# Designing a nanobody against the phosphatase SixA

The surface this nanobody covers is a patch of helices and neighbouring loops on phosphohistidine phosphatase SixA from Flavobacteriaceae, where hydrophobic side chains lie among glutamates. Every structure and every change in binding described here is a computer prediction, not a measurement.

Target sequence: MKTNKTIQFFRHAKSSWKHNLPDHDRPLKQRGINDIKLMSNYLKTNFLIPDLILSSTANRAKTTAQLFIGNLQLTEVSFCLKKELYDFSGESVLNQIKNCDNSVNVLAIFGHNFAITELSNILGDKYIENVTTSGFVQIEFEQNCWQKVKNGKTQKIVFPKLLK

Starting nanobody: EVQLVESGGGQVETGGSLRLSCQASGSISSFRTLAWFRQRPGKEREFVATIRVPGDHTTYGSSVKGRFTISRDNAKSTVYLQMNSLKPEDTAVYYCYALLGLDFSWGQGTQVTVSS

Predicted structure:
């Protein structure tokens, strides 16, 4: 039986620079938290449930993932933090996608720009100038093996500003 | 495998200008994306500027927008970063980045130092 692979890209929410912390540790801004709620309410009715959720270890990405998991009632879905997803270029993120276990059919990734925007463009079929903070992109592939995913069909592009 | 070699780094005073060059070992017209990243002291590597080869669509990091310009010269297989109105916080190692298909390539980096 053929089972398509689907990736769900989430860019972390708006974060604060005001706490004099290392970049990895910067917390979310209240606007970022509000945007996650707005996005969650929109996604709730037609959200494809992932089999696995991976997040960058950066505080802003981890916190974004945890809030979406709570709001979308995904607490039973496997959730893992990966240092390799603290990647701004996309190279390490793509390696994580290609090395994902093939029993996973829907993979959600919480990460950073430039990586999320670039990977959305090279894997999907719609041009995206910029994936905004708290943005969501869903891409479906015809391949049933993560190592071979390419030329996907971009099914959803949702940004907080489009919902205001 | 594509090799990328940066040049043009150096020391410059605040408010000054530098032009970085990145020479590719092959034709750059076939690349999907060409970009510059930088790594400031004690920080992670961060995005600076990109030019997507189809359509020459450019995008810049917020801290450099309006001051830096990315461009390319296919005949010379070279991508450029024109850096104007330099600030001490622009001090970093600057890396050239290229994406051909799904293959990522990085240069070795060139140091830019902006003195106050």
């Amino acid at each position: 039986m053929k089972t398509n692979k689907t990736i769900q890209f989430f860019r972390h929410a708006k974060s604060s620079w005001k706490h004099n912390l290392p970049d990895h540790d910067r917390p979310l801004k209240q606007r970022g938290i509000n945007d996650i709620k707005l996005m969650s309410n929109y996604l709730k009715t037609n959200f494809l449930i992932p089999d696995l959720i991976l997040s960058s270890t950066a505080n802003r990405a981890k916190t974004t993932a945890q809030l979406f998991i709570g709001n979308l009632q995904l607490t039973e879905v496997s959730f893992c933090l990966k240092k390799e997803l603290y990647d701004f270029s996309g190279e390490s993120v793509l390696n994580q996608i290609k090395n994902c276990d093939n029993s996973v059919n829907v993979l959600a990734i919480f990460g950073h720009n430039f990586a999320i925007t670039e990977l959305s463009n090279i894997l999907g079929d719609k041009y995206i100038e910029n994936v905004t903070t708290s943005g969501f992109v869903q891409i479906e592939f015809e391949q049933n093996c993560w190592q071979k995913v390419k030329n996907g069909k971009t099914q959803k592009i949702v940004f907080p500003k489009l919902l205001k | 495998e594509v090799q990328l070699v940066e040049s043009g780094g150096g020391q410059v005073e605040t408010g000054g200008s530098l032009r970085l060059s990145c020479q590719a070992s092959g034709s750059i017209s076939s690349f999907r994306t060409l970009a510059w990243f930088r790594q400031r002291p004690g920080k992670e590597r961060e995005f600076v500027a990109t030019i997507r080869v189809p359509g020459d669509h450019t995008t810049y990091g917020s801290s450099v927008k309006g001051r830096f310009t990315i461009s390319r010269d296919n005949a010379k297989s070279t991508v450029y970063l024109q850096m104007n109105s330099l600030k001490p916080e622009d001090t970093a190692v600057y890396y050239c980045y290229a994406l051909l298909g799904l293959d990522f390539s990085w240069g070795q980096g060139t140091q830019v130092t902006v003195s106050s």

Residues are numbered sequentially along each chain, without an antibody numbering scheme. Each mutant is built on the best design so far and compared with it.

## 1. Ser29Asn

Problem: The binder's Ser29, in CDR1, makes no lasting contact with the target. What does Ser29Asn do?

Solution: Predicted affinity is essentially unchanged, and the mutation is not kept. Asparagine also stays clear of the target, so the swap probably has little to act on.

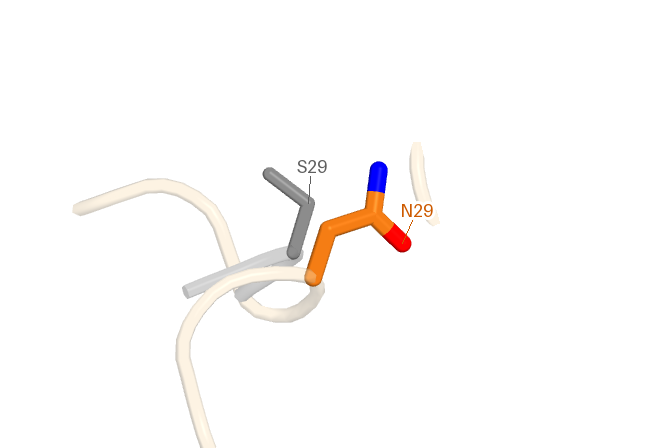
Ser29Asn, with no target residue near enough to draw; close-ups show the old side chain in gray, the new in orange and target residues in blue. Throughout, dashed lines are the polar contacts of just the one model drawn; the description keeps to bonds found in a majority of the models.

## 2. Phe104Tyr

Problem: Phe104, in the binder's CDR3, rests against the target's Gly90, Glu91 and Leu94. How does Phe104Tyr fare?

Solution: The mutant is expected to be a weaker binder and is set aside. Of those three contacts, tyrosine keeps only Glu91. Its hydroxyl may be poorly suited to the nonpolar surface around the target's Leu94.

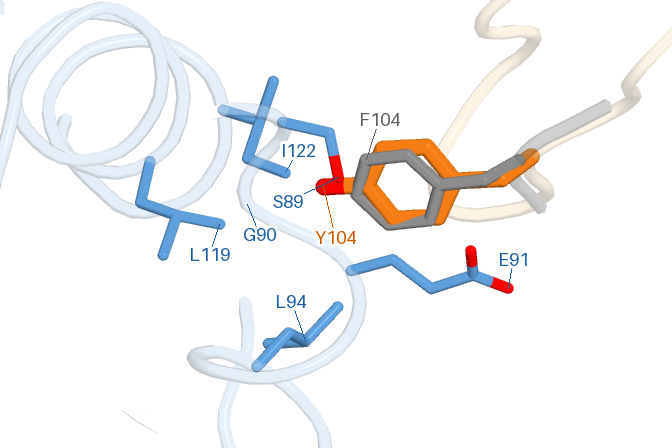
Phe104Tyr beside the target's Gly90, Glu91 and Leu94.

## 3. Thr50Ile

Problem: The binder's Thr50, in CDR2, lies against the target's Phe114. What follows from Thr50Ile?

Solution: Predicted affinity decreases, so threonine stays. Isoleucine leaves Phe114 and only grazes the target's Glu118. The binder's Thr59 picks up Phe114, but its Phe37 and Tyr97 lose that ring, and its Leu99 loses Glu118. The larger side chain seems to disturb the cluster around Phe114.

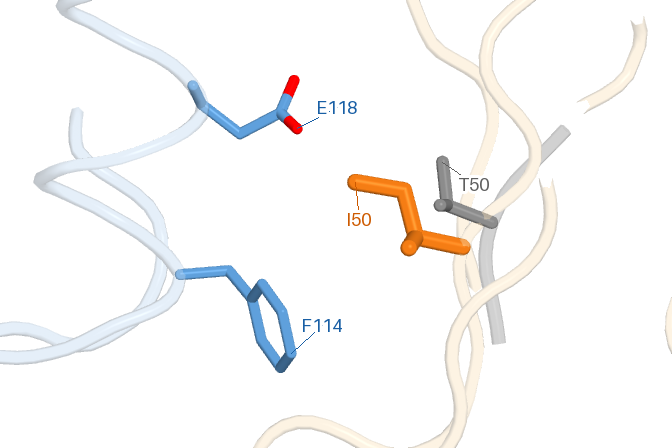
Thr50Ile with the target's Phe114 and Glu118.

## 4. Phe104Thr

Problem: Phe104Thr puts a small polar residue where the binder's ring meets the target's Gly90, Glu91 and Leu94. What is the effect?

Solution: It is predicted to be harmful and is dropped. Threonine touches and hydrogen-bonds to the target's Glu91, and the binder's Tyr97 gains contact with the target's Ser89. These gains apparently cannot repay the loss of Gly90 and Leu94.

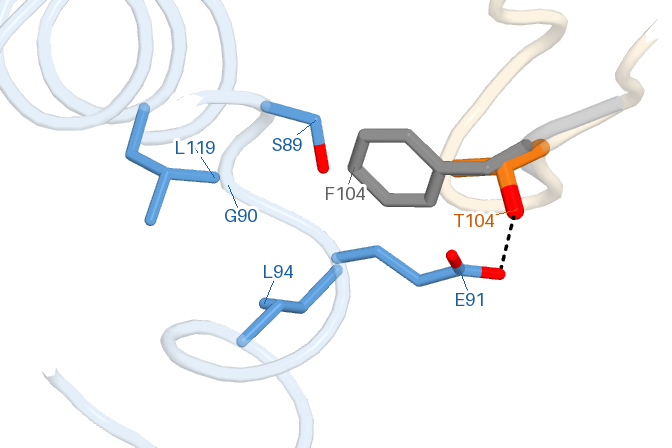
Phe104Thr near the target's Gly90, Glu91 and Leu94.

## 5. Thr50Leu + Phe104Leu

Problem: The binder's Thr50 touches the target's Phe114, and its Phe104 covers Gly90, Glu91 and Leu94. What happens with Thr50Leu + Phe104Leu?

Solution: Predicted affinity decreases sharply, and neither mutation is kept. The nanobody can no longer be placed reliably on the target, so there are no contacts to interpret. Two parts of the interface change at once, and the blame cannot be divided.

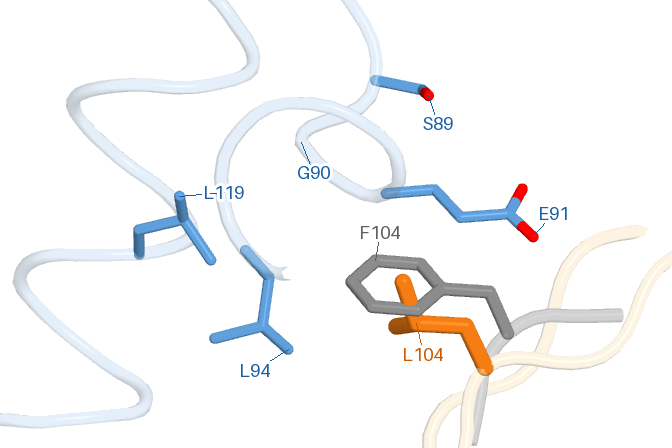
Phe104Leu, one of the two mutations, with the target's Gly90, Glu91 and Leu94.

## 6. Arg52Gly

Problem: Arg52, in the binder's CDR2, forms a salt bridge with the target's Glu118. What does Arg52Gly change?

Solution: This mutant is expected to be a weaker binder, and arginine remains. Glycine holds no contact with the target, although the binder's Pro54 now meets the target's Tyr127. Losing both the charge and the reach of arginine is the likely cost.

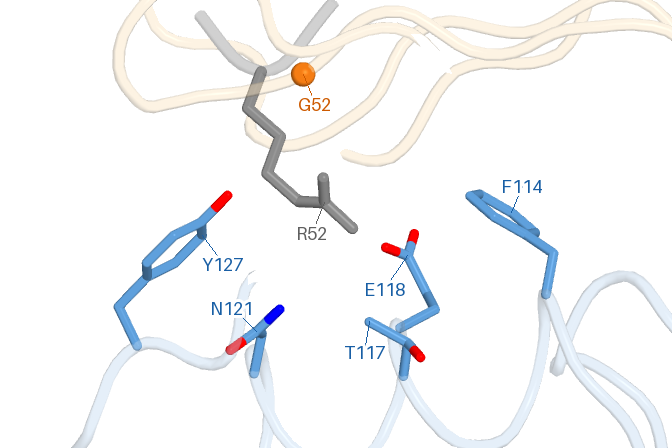
Arg52Gly with the target's Glu118, Asn121 and Tyr127.

## 7. Phe104Ile

Problem: With Phe104Ile, a branched hydrocarbon replaces the binder's ring against the target's Gly90, Glu91 and Leu94. How does it compare?

Solution: The mutation is predicted to be harmless, but offers no clear gain and is not adopted. Isoleucine touches only the target's Glu91. The binder's Leu102 loses the target's Leu94, while its Thr33 gains Phe114. Tyrosine had the same lone contact and fared worse, so nonpolar character may matter more here than the contacts reveal.

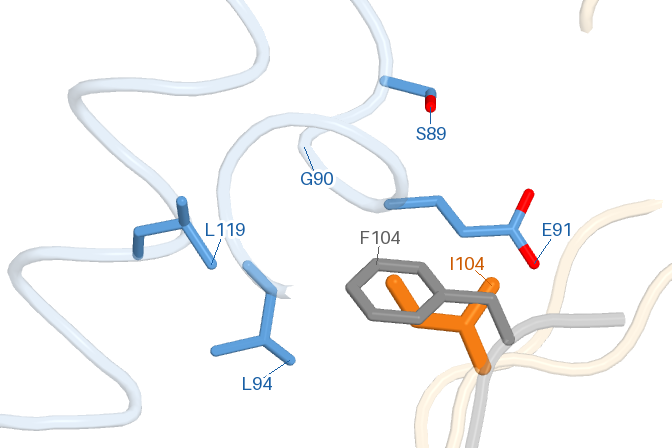
Phe104Ile alongside the target's Gly90, Glu91 and Leu94.

## 8. Tyr97Trp + Leu102Ile

Problem: In the binder's CDR3, Tyr97 leans on the target's Phe114, and Leu102 on its Leu94 and Ile122. What comes of Tyr97Trp + Leu102Ile?

Solution: Predicted affinity decreases, and the pair is discarded. Tryptophan reaches the target's Ser89 as well as Phe114, but isoleucine only brushes Ile122. Neither it nor the binder's Phe104 holds the target's Leu94. Poorer hydrophobic coverage could explain the result, though neither mutation is tested alone.

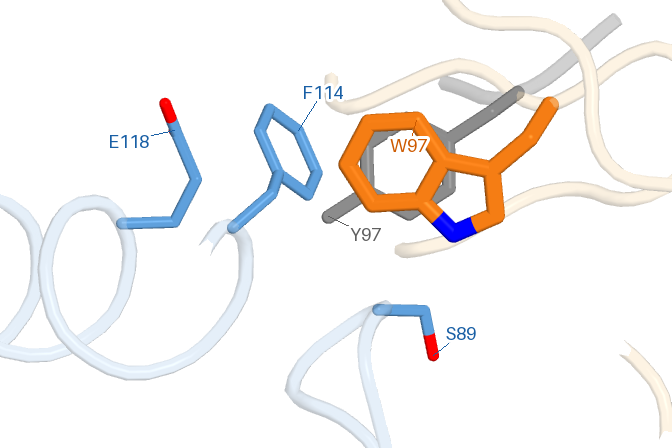
Tyr97Trp, one of the two mutations, with the target's Ser89, Phe114 and Glu118.

## 9. Phe104Asn

Problem: What if Phe104Asn gives the binder an amide in place of the ring that touches the target's Gly90, Glu91 and Leu94?

Solution: The mutant is expected to be a much weaker binder and is rejected. No trustworthy arrangement of the complex emerges. Alongside tyrosine, threonine and isoleucine, this suggests that the site disfavors polar groups.

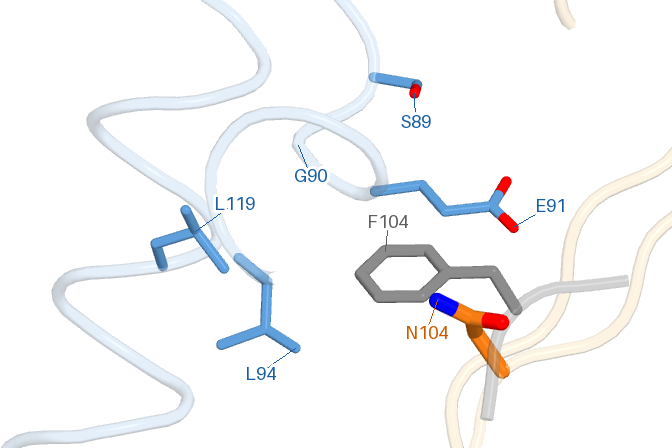
Phe104Asn with the target's Gly90, Glu91 and Leu94.

## 10. Tyr97Gln

Problem: The binder's Tyr97 sets its ring against the target's Phe114. How does the design respond to Tyr97Gln?

Solution: The change is predicted to be harmful, so tyrosine stays. Glutamine makes only glancing contact with the target's Ser89. The binder's Arg52 gains Phe114, but its Phe37 loses that ring and its Phe104 loses the target's Leu94. A flexible amide is probably a poor substitute in an aromatic cluster.

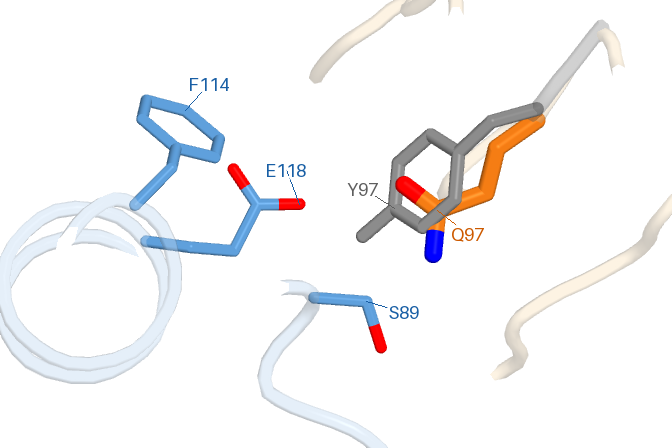
Tyr97Gln near the target's Ser89, Phe114 and Glu118.

## 11. Arg32Asn

Problem: Arg32, in the binder's CDR1, lies against the target's Ile122. What does Arg32Asn do?

Solution: Predicted affinity increases, and this mutant becomes the best design so far. Asparagine touches the same residue, so the contacts do not explain the gain. A short, neutral side chain may simply be easier to settle beside a hydrophobic one than a long, charged one is.

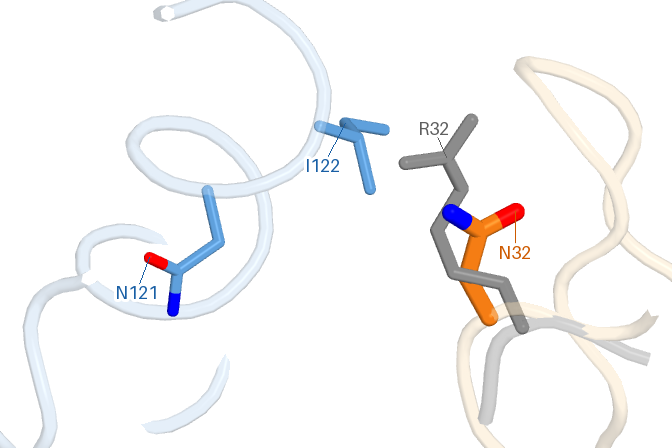
Arg32Asn with the target's Asn121 and Ile122.

## 12. Thr33Asn

Problem: The binder's Thr33, also in CDR1, touches and hydrogen-bonds to the target's Glu118. How does Thr33Asn fare?

Solution: The result is expected to be a weaker binder, and threonine is retained. Asparagine preserves both interactions, and the binder's Arg52 gains the target's Tyr127. The contacts leave the decline unexplained.

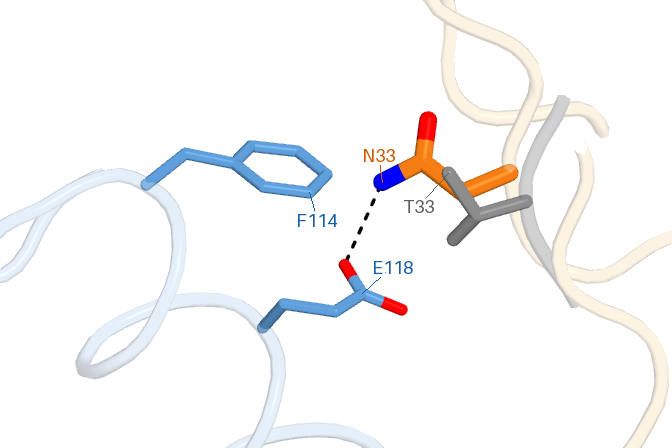
Thr33Asn beside the target's Phe114 and Glu118.

## 13. Gly101Ile

Problem: Gly101, in the binder's CDR3, just skims the target's Ile122. What is the effect of Gly101Ile?

Solution: It is predicted to be very harmful and is not kept. Isoleucine does settle against Ile122, but the nanobody moves on the target. Its Leu102 loses Ile122, and its Phe104 loses the target's Gly90 and Leu94. The loop may need glycine's small size or backbone freedom to seat these neighbours.

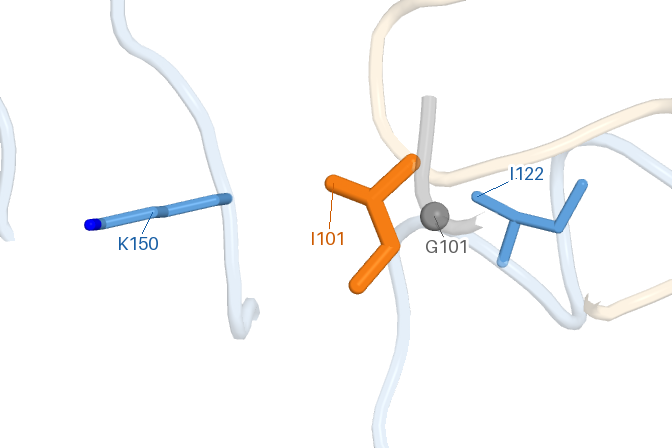
Gly101Ile with the target's Ile122 and Lys150.

## 14. Tyr97Gln

Problem: In the design carrying Asn32, the binder's Tyr97 touches the target's Phe114 and hydrogen-bonds to the backbone of its Ser89. What does Tyr97Gln do in this setting?

Solution: Predicted affinity decreases, and the mutation is dropped again. Glutamine only grazes Ser89, and the binder's Phe37 once more loses Phe114, although its Arg52 gains the target's Asn121 and Tyr127. Tyrosine probably serves both through its ring and through its hydrogen bond.

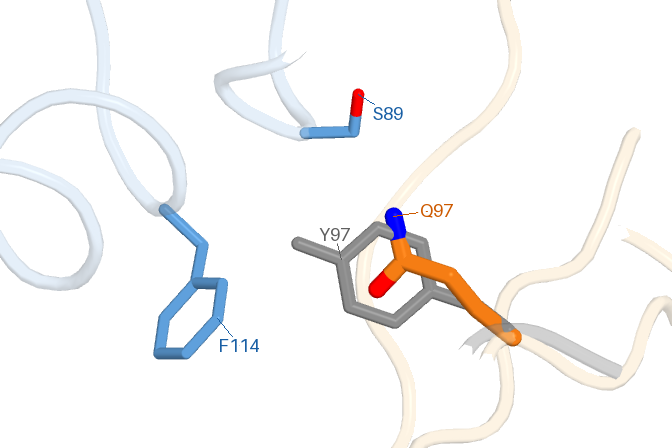
Tyr97Gln with the target's Ser89 and Phe114.

## 15. Phe104Tyr

Problem: The binder's Phe104 still covers the target's Gly90, Glu91 and Leu94. How does Phe104Tyr behave alongside Asn32?

Solution: This mutant is expected to be a weaker binder, so phenylalanine stays. This time tyrosine keeps all three contacts and adds a hydrogen bond to the backbone of the target's Gly90. Lost contacts therefore cannot explain both tyrosine results, but the cost of stripping water from the hydroxyl might.

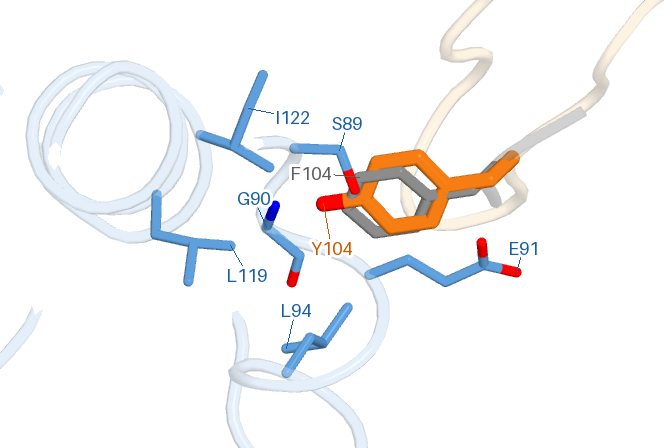
Phe104Tyr among the target's Gly90, Glu91, Leu94 and Ile122.

## 16. Leu99Val

Problem: Leu99, in the binder's CDR3, rests on the target's Ile122. What follows from Leu99Val?

Solution: The mutation is predicted to be helpful and joins Asn32 in the best design so far. Valine keeps the Ile122 contact. The binder's Leu102 trades the target's Leu94 for Leu123, and its Arg52 gains the target's Asn121 and Tyr127. A shorter hydrophobic side chain may let the neighbouring residues settle more comfortably.

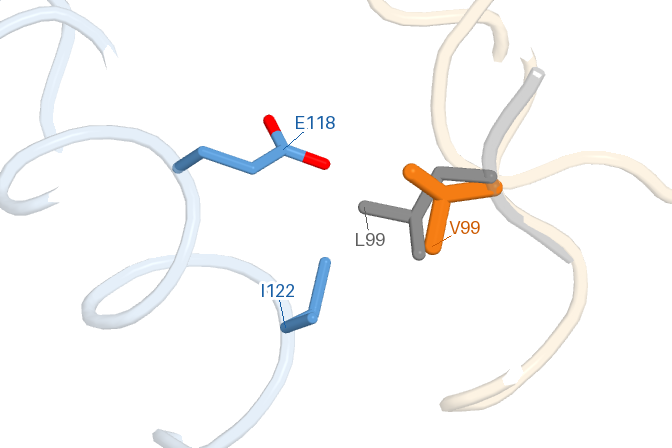
Leu99Val with the target's Glu118 and Ile122.

## 17. Phe31Met + Asp103Val

Problem: Neither Phe31 in the binder's CDR1 nor Asp103 in its CDR3 is in regular contact with the target. What does Phe31Met + Asp103Val do?

Solution: Predicted affinity increases, and both mutations are kept. Neither new residue engages the target, so direct contacts offer no explanation. Changes in loop shape or the removal of a negative charge near a glutamate-bearing surface could contribute, but neither mutation can be credited alone.

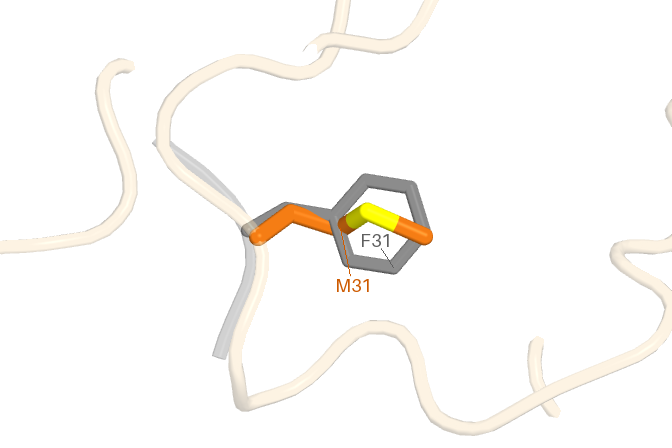
Phe31Met, one of the two mutations, with no target residue near enough to draw.

## The final design

The best design overall carries Phe31Met + Arg32Asn + Leu99Val + Asp103Val. It is expected to be a much stronger binder than the starting nanobody, and its interface is predicted with confidence.

Final sequence: EVQLVESGGGQVETGGSLRLSCQASGSISSMNTLAWFRQRPGKEREFVATIRVPGDHTTYGSSVKGRFTISRDNAKSTVYLQMNSLKPEDTAVYYCYAVLGLVFSWGQGTQVTVSS

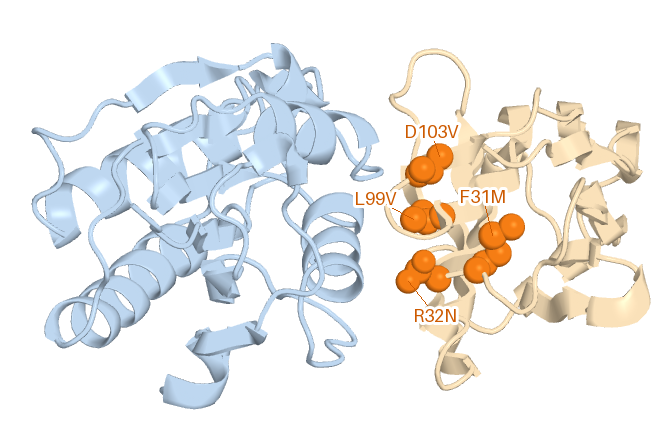
The whole final complex, with the target in pale blue, the binder in pale orange and the side chains that differ from the start as orange spheres.

## What this target wants from a binder

The predictions favor nonpolar coverage of two areas. The target's Phe114 is surrounded by the binder's Phe37, Phe47, Thr50 and Tyr97. Here threonine is preferred to the larger isoleucine at 50, and tyrosine to glutamine at 97. The target's Leu94, Ile122 and Leu123 are covered by CDR3, with compact valine favored at 99, leucine retained at 102, and phenylalanine at 104, where isoleucine does about as well.

Polar contacts complete the modelled interface. The binder's Thr33, Tyr97 and Trp106 hydrogen-bond to the target's Glu118, Ser89 backbone and Glu91, respectively. The binder's Arg52 is favored over glycine, though it ends up against the target's Asn121 without its original salt bridge. Asparagine is favored over arginine at binder position 32, and Met31 and Val103 are supported only as a pair.

The predictions argue against polar groups at binder position 104, isoleucine in place of Gly101, and asparagine in place of Thr33. They also warn against judging a mutation by one new contact, since an added hydrogen bond or hydrophobic contact repeatedly comes with lower predicted affinity.